# Varying a minibinder against a DUF5655 domain-containing protein

The target, a DUF5655 domain-containing protein from the Bacteroidota/Chlorobiota group: MNTFALEIWDDEGRKCSFYSVRRIHASENETDLFFNKYDQLPEYKRAAQQLLSFILDSIGDEHGAIDALFNRFENEVTGLPNKGRVQIGALVFLYPNFPLRLYALRIKNREDLVVLFNGGVKSAQTNQASSGLNIKWREACRFAQRIEEALRTREIIVDAKNRKLKSSDNSSEIIL

The starting binder, 63 residues long: MISTKNMTVKELRKVFRKEKKEFKKYVKENKDIVENYKTVYDKDGIKLYAKIDGEWKLIVHLS

Predicted complex (target, then binder):
């Protein structure tokens, strides 16, 4: 069942490249949908900007997808940003009740390839916000499970030299 | 301080990358006096510090 494309989201980082998933009939990948949504909500705009910068700089350029930044385990996926306080090298993260979560999958045994999904508000103040996040978590787990299956069966292959994922049939798009 | 209140995510990505590049250039060009650097994420935004003469100096603040 082909339900999504696996596409580059950002590959300009010195230490890590990011993919996202796009449902076949959607015009935007799930991660762009996430950031565009919260960029439009004044209450969450600063948090979205901080999360964007954390992903692109702290993960993408400075450290890669190290365990300390991927410590919020949620079954097959990890929630970003990191859990708790982090002081690693040049990174200092002091935001204990960060209001957003974005789900991600690290490609196994690598610190330089991550697939980003969607997410939402992590708030103890509304059950509706928590329910919406739970939906995004389940979707991320299904995406992650399919991607891990595709890697295991070699439907997709890691191109380690170029920090890329490739379809084994040499297609220009990775559709899973 | 640079206000990001009215920036889109797309605009912020460009501004932050520009500011970070300039910050890293500053650190490199002043390696004789800059002892270390850090990026701080807290409730007040994103802060780029350089440590000079044993003191952390705020160089860039995106808020």
């Amino acid at each position: 069942m082909n339900t999504f494309a696996l596409e580059i989201w950002d590959d300009e980082g010195r230490k890590c490249s990011f993919y996202s998933v796009r449902r076949i009939h959607a015009s935007e990948n799930e991660t762009d949908l996430f950031f565009n949504k919260y960029d439009q909500l004044p209450e969450y705009k600063r948090a979205a900007q901080q999360l964007l910068s954390f992903i692109l700089d702290s993960i993408g350029d400075e450290h890669g997808a190290i365990d300390a930044l991927f410590n919020r385990f949620e079954n097959e996926v990890t929630g970003l940003p990191n859990k708790g306080r982090v002081q690693i090298g040049a990174l200092v993260f002091l935001y204990p009740n960060f209001p957003l979560r974005l789900y991600a999958l690290r490609i196994k045994n690598r610190e330089d390839l991550v697939v980003l999904f969607n997410g939402g508000v992590k708030s103890a103040q509304t059950n509706q916000a928590s329910s919406g996040l739970n939906i995004k978590w389940r979707e991320a787990c299904r995406f992650a499970q399919r991607i891990e299956e595709a890697l295991r069966t070699r439907e997709i292959i890691v191109d380690a030299k170029n920090r890329k994922l490739k379809s084994s049939d040499n297609s220009s798009e990775i559709i899973l | 301080m640079i206000s990001t209140k009215n920036m889109t995510v797309k605009e912020l990505r460009k501004v932050f990358r520009k500011e970070k590049k300039e910050f890293k250039k500053y650190v490199k060009e002043n390696k004789d006096i800059v002892e270390n650097y850090k990026t701080v994420y807290d409730k007040d935004g994103i802060k780029l510090y350089a440590k000079i003469d044993g003191e952390w100096k705020l160089i860039v603040h995106l808020s």

The site includes a helical surface of the target, from Asp32 to Glu62, that mixes polar groups with nonpolar ones such as Phe35, Leu52 and Leu56. The binder's first helix lies against it and also reaches the target's acidic Asp10 and Glu12. The binder's first strand pairs, backbone to backbone, with the target segment from Ala90 to Leu94.

All structures and binding outcomes here come from computation, not experiment. Each mutant is compared with the parent sequence, meaning the best design up to that point.

## 1. Tyr41Gln

Binder Tyr41, in the first strand, rests against target Ser53, Phe54, Leu91 and Phe93. How does Tyr41Gln affect recognition of the target?

Recognition is predicted to suffer. Glutamine hydrogen-bonds to target Tyr95 and the backbone of Gln50 and Phe54, but packs only against Ser53 and loses the backbone pairing with Val92 and Leu94. Polar bonds apparently cannot replace a ring seated among nonpolar neighbours.

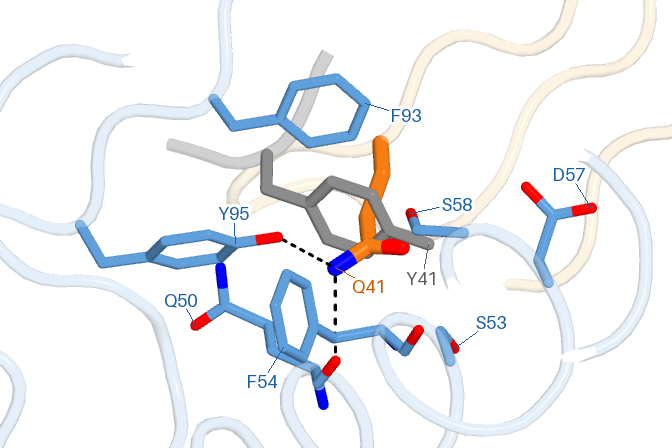
Tyr41Gln, with the old side chain in gray, the new one in orange, and target residues including Ser53, Phe54 and Phe93 in blue. Here and below, any dashes link polar atoms that lie close in one sampled model; the text goes by what most predictions agree on, which may be fewer bonds.

## 2. Val40Phe

One position earlier, binder Val40 touches target Val92. Would Val40Phe make binding worse or better?

Worse, by prediction. The mutant cannot be placed reliably on the target, so its contacts offer no explanation. One possibility is that the larger side chain crowds the paired strands.

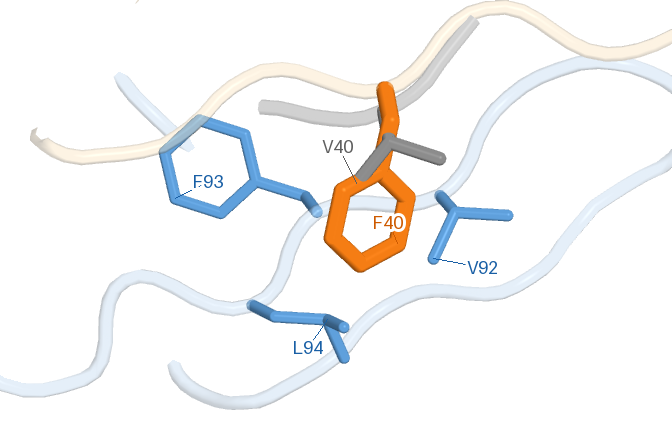
Val40Phe, laid onto the parent's pose beside target Val92, Phe93 and Leu94.

## 3. Met7Asn and Tyr37Ile

Binder Met7, in the opening loop, makes backbone hydrogen bonds to target Lys45 and Gln49, while binder Tyr37, in the first strand, touches target Ala90. Is binding preserved, improved or reduced by Met7Asn with Tyr37Ile?

Predicted binding is reduced. No trustworthy structure of the complex emerges, and neither mutation can be blamed individually.

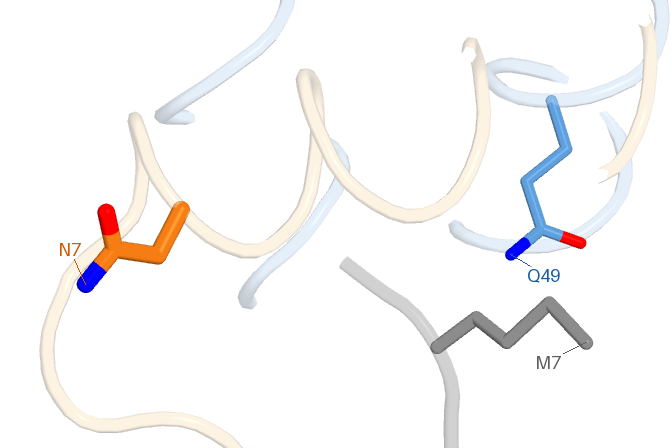
Met7Asn, laid onto the parent's pose near target Gln49.

## 4. Arg17Tyr

Binder Arg17, on the first helix, forms salt bridges with target Asp10 and Glu12. If the parent sequence acquires Arg17Tyr, which way does binding move?

Downward, the prediction suggests. Tyrosine hydrogen-bonds to target Asp10 and touches Leu56, but both salt bridges disappear. This acidic patch probably prefers a positively charged partner.

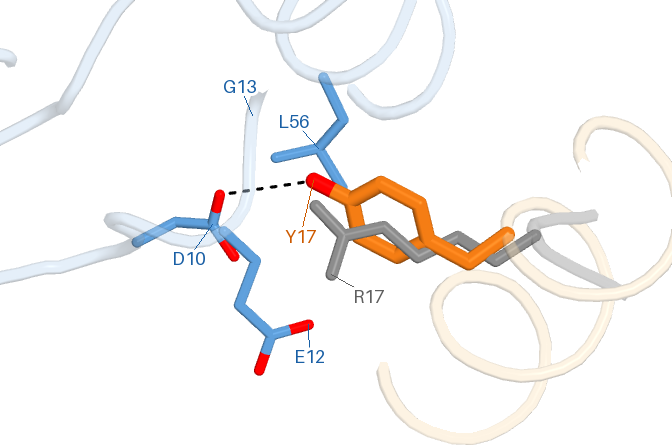
Arg17Tyr beside target Asp10, Glu12 and Leu56.

## 5. Phe16Tyr

On the same helix, binder Phe16 lies against target Ser53 and Asp57. What does Phe16Tyr do to recognition?

Modelled recognition suffers. The ring trades target Ser53 for Leu56 and gains a hydrogen bond to Asp57. Nearby, binder Arg13 and Arg17 lose their respective salt bridges to target Asp10 and Glu12, although Arg13 finds target Asp32. Accommodating the hydroxyl may disturb how the helix sits.

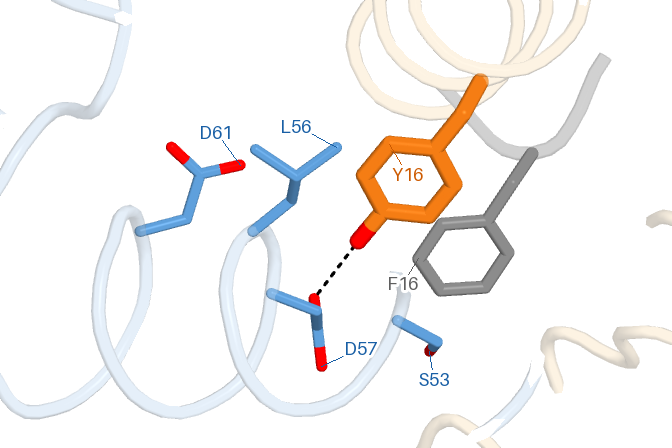
Phe16Tyr with target Ser53, Leu56 and Asp57.

## 6. Val9His

Binder Val9, early in the first helix, contacts target Phe35, Asp39 and Leu52. Would Val9His make binding worse or better?

Far better, by prediction, and this mutant becomes the parent sequence. Histidine gives up target Leu52 but keeps Phe35 and Asp39, and it both touches and hydrogen-bonds to Asn36. In this background, a ring that can also form hydrogen bonds seems to suit the partly polar surface.

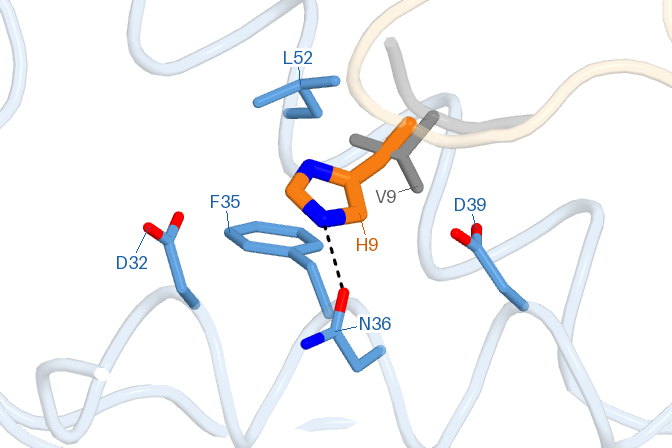
Val9His among target Phe35, Asn36, Asp39 and Leu52.

## 7. His9Phe

Binder His9 now sits against target Phe35, Asn36 and Asp39. Is binding preserved, improved or reduced following His9Phe?

Computed binding is greatly reduced. Phenylalanine contacts target Phe35 and Leu52, losing the hydrogen bond to Asn36 and the backbone bond to Asp39. Histidine's advantage therefore seems to involve its polar nitrogens, since a ring alone does not reproduce it.

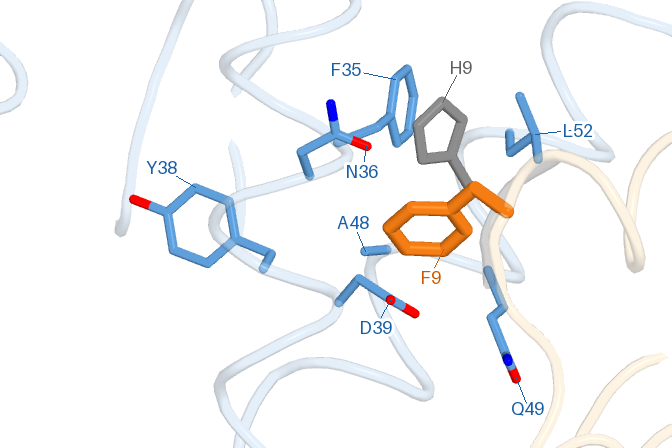
His9Phe with target Phe35, Asn36, Asp39 and Leu52.

## 8. Tyr41Phe

In the current parent sequence, binder Tyr41 nestles among target residues including Ser53, Phe54 and Phe93, and hydrogen-bonds to Ser58. How does Tyr41Phe affect recognition?

Recognition is expected to suffer. The ring keeps those three packing partners, but the bond to target Ser58 vanishes and the backbone pairing shifts by one residue. Together with the glutamine mutant, this suggests that both ring and hydroxyl contribute.

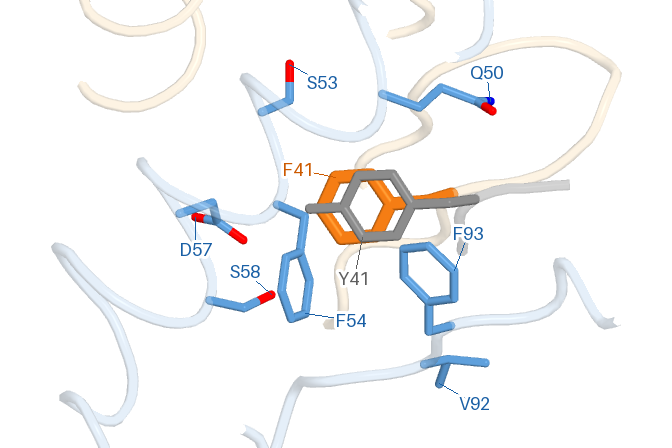
Tyr41Phe near target Ser53, Phe54, Ser58 and Phe93.

## 9. Phe16His

Binder Phe16 still covers target Ser53 and Asp57. Would Phe16His weaken or strengthen binding?

It weakens predicted binding sharply. Histidine touches both residues and even adds a hydrogen bond to Ser53, while binder Tyr41 loses target Gln50 and binder Ser63 loses target Arg46. As with tyrosine, a more polar ring fares worse, so nonpolar coverage may matter more here than hydrogen bonding.

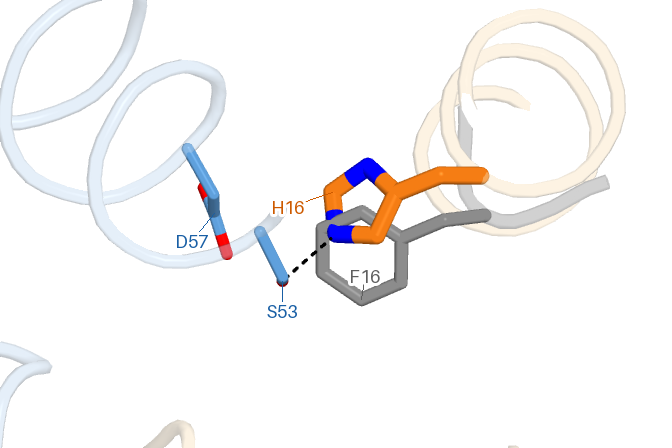
Phe16His against target Ser53 and Asp57.

## 10. Asp42Leu

Binder Asp42, in the loop after the first strand, makes a backbone hydrogen bond to target Gln50. In which direction would Asp42Leu move binding?

Downward, according to the model. Leucine keeps that bond and adds contact with target Leu94, while binder Tyr41 loses contact with target Gln50. These changes do not clearly explain the decline; aspartate may simply suit the turn better.

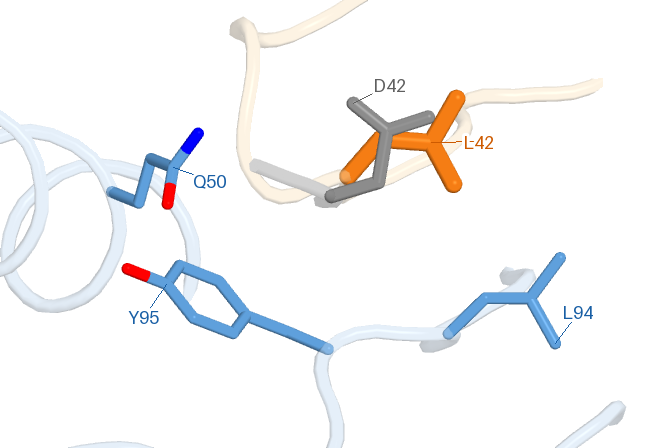
Asp42Leu near target Gln50, Leu94 and Tyr95.

## 11. Arg17Ile and Lys43His

Binder Arg17 pairs with target Asp10 and Glu12, and the binder's loop residue Lys43 leans on target Tyr95. Is binding preserved, improved or reduced by Arg17Ile with Lys43His?

Predicted binding is greatly reduced. Isoleucine forms no salt bridges and only grazes target Glu12. Histidine keeps a backbone bond to target Arg46 but leaves Tyr95. Losing the salt bridges is a plausible cause, consistent with Arg17Tyr, but the two effects cannot be separated.

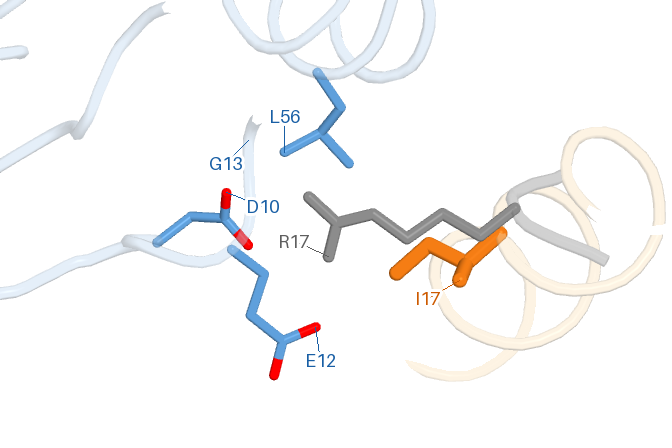
Arg17Ile beside target Asp10, Glu12 and Leu56.

## 12. Tyr37Val

Binder Tyr37 touches target Ala90 and, in this parent sequence, hydrogen-bonds to Glu62. Which way would binding go with Tyr37Val?

It is predicted to go down. Valine loses the hydrogen bond and scarcely reaches Ala90. Although valine generally favors strands, it is probably too short to engage the target from here.

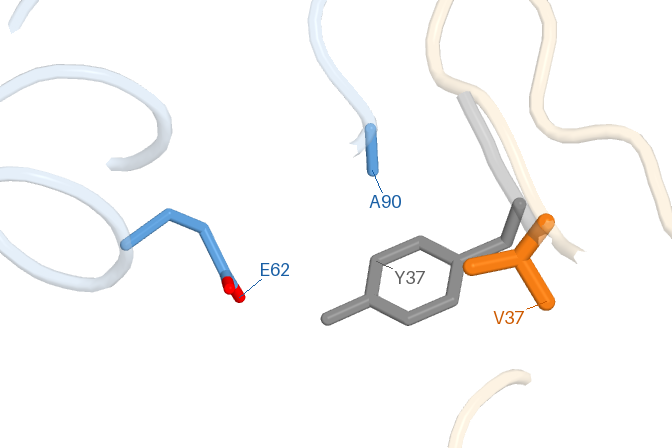
Tyr37Val with target Glu62 and Ala90.

## 13. Lys43Gln and Ile46Glu

Binder Lys43 contacts target Tyr95, and binder Ile46, in the second strand, rests on target Gln50. What do Lys43Gln and Ile46Glu together do to recognition?

Modelled recognition suffers badly. Glutamine lies against target Arg46 instead of Tyr95, and glutamate merely brushes Ser53. The binder shifts, breaking the bonds from its Thr4 and Met7 to target Gln49 and Lys45. A charge in place of nonpolar packing may unseat it, though either mutation could contribute.

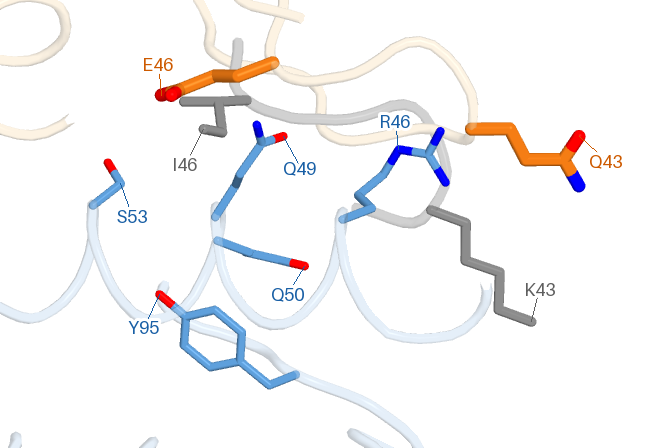
Lys43Gln and Ile46Glu near target Arg46, Gln50, Ser53 and Tyr95.

## 14. Leu12Asn

Binder Leu12, on the first helix, fits against target Gln49 and Leu52. Would Leu12Asn make binding worse or better?

Far worse, by prediction. Asparagine makes only glancing contact with target Asp39, Gln49 and Leu52, and binder His9 stops packing against target Asn36. A shorter, polar side chain probably leaves Leu52 poorly covered.

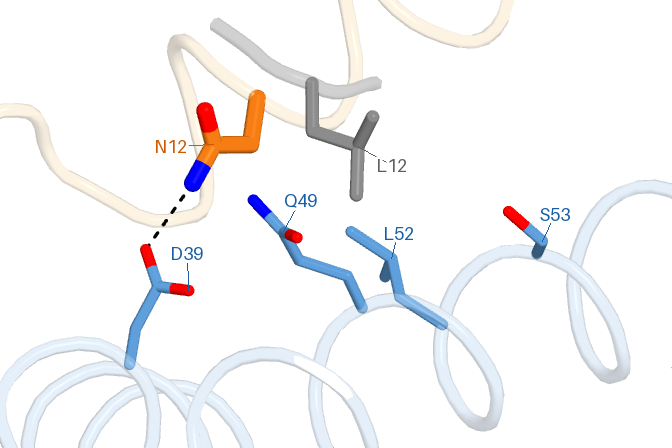
Leu12Asn beside target Asp39, Gln49 and Leu52.

## 15. Leu12Phe

Binder Leu12 again starts against target Gln49 and Leu52. Is binding preserved, improved or reduced following Leu12Phe?

Predicted binding is improved, and the mutation joins the parent sequence. Phenylalanine keeps both partners, and binder Tyr41 gains a hydrogen bond to the backbone of target Phe54. The larger nonpolar side chain probably fills the space more completely, which also fits the asparagine result.

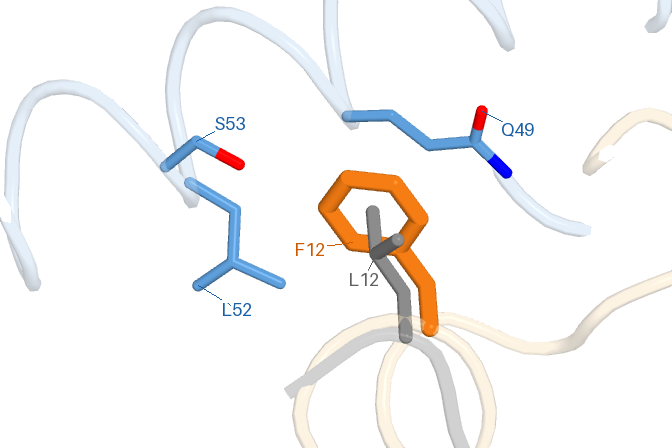
Leu12Phe beside target Gln49, Leu52 and Ser53.

## 16. Lys38Arg and Tyr49Glu

Binder Lys38, in the first strand, touches target Val92, while binder Tyr49, in the second, has no consistent target partner. Which way do Lys38Arg and Tyr49Glu move binding?

Upward, the prediction suggests, and both are carried forward. Arginine reaches target Ala90 as well as Val92, while glutamate still has no steady partner. Binder Phe12 and Tyr41 gain interactions with target Ser53, and binder Thr39 hydrogen-bonds to target Asp57. Arginine's reach may help, but an indirect effect of glutamate is also possible.

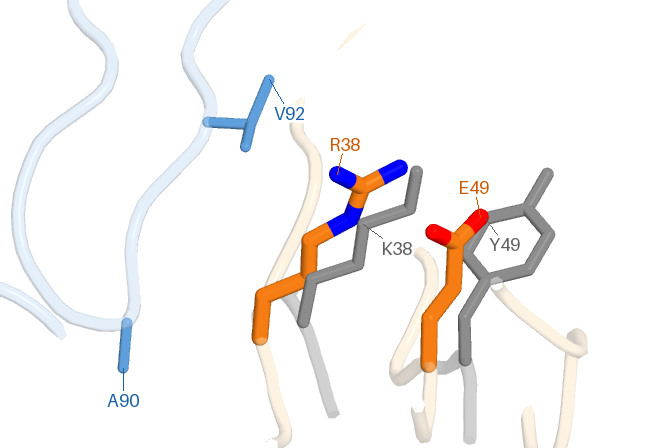
Lys38Arg and Tyr49Glu, with target Ala90 and Val92.

## 17. His9Val and Arg13Lys

Binder His9 contacts target Phe35, Asn36 and Asp39. One helical turn along, binder Arg13 touches target Trp9 and Leu56 and forms a salt bridge with Asp10. How do His9Val and Arg13Lys affect recognition?

Predicted recognition looks essentially the same, and the parent sequence stays. Valine loses target Asn36, while lysine keeps Asp10 and Leu56 but loses Trp9. Given histidine's earlier large gain, the contacts do not explain this tie. Lysine may compensate, or the mutations adopted since may make position 9 less decisive.

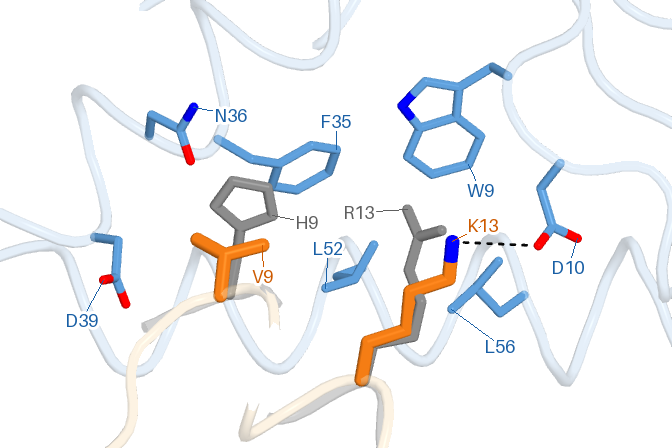
His9Val and Arg13Lys among target Trp9, Asp10, Phe35, Asn36 and Leu56.

## 18. Asp44Glu

Binder Asp44, in the loop between the first two strands, only skims target Arg46. Would Asp44Glu make binding worse or better?

Neither, by prediction, so the parent sequence is unchanged. Glutamate also just skims Arg46. With the charge conserved and so little contact, the extra length probably matters little.

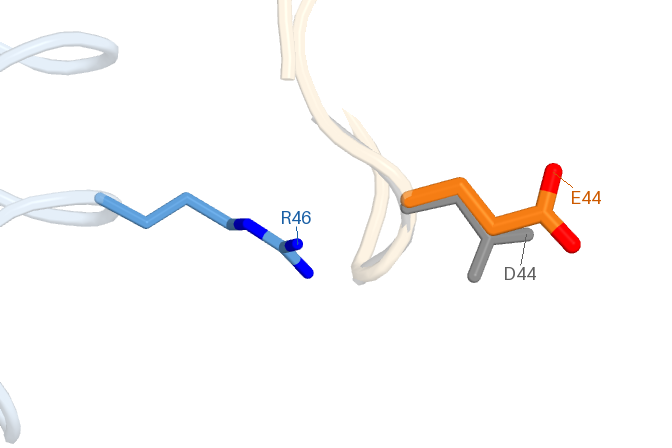
Asp44Glu near target Arg46.

## What this target wants from a binder

The best design carries Val9His, Leu12Phe, Lys38Arg and Tyr49Glu. It is predicted to bind far better than the start, and its interface is modelled with confidence.

Its sequence: MISTKNMTHKEFRKVFRKEKKEFKKYVKENKDIVENYRTVYDKDGIKLEAKIDGEWKLIVHLS

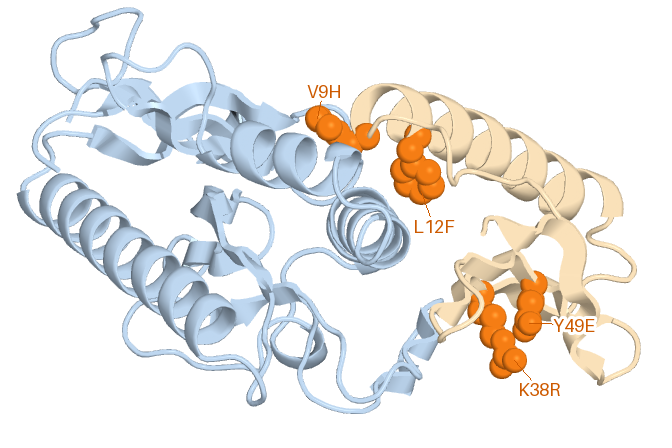
The final complex, with the target in pale blue, the binder in pale orange, and side chains that differ from the start as orange spheres.

Along the binder's first helix, the predictions favor phenylalanine at positions 12 and 16, covering the target surface around Leu52, Ser53 and Asp57. Positive side chains at binder positions 13 and 17 suit the patch formed by target Asp10 and Glu12. Histidine at binder position 9 reaches target Asn36, although valine does about as well in the final background when accompanied by Lys13.

Along the binder's first strand, the predictions favor backbone pairing with target Ala90, Val92 and Leu94, supported by tyrosines at binder positions 37 and 41 and a compact valine at 40. Binder Arg38 and Glu49 are supported only as a pair. Keeping binder Asp42 is favored, as is keeping Lys43 and Ile46, though the evidence for those two comes from double mutants.

The predictions disfavor a small polar residue at binder position 12, polar rings at 16, loss of charge at 17, phenylalanine at 9 or 40, and removal of either the ring or the hydroxyl at 41. On this surface, a new hydrogen bond seldom appears to make up for lost packing or a lost salt bridge.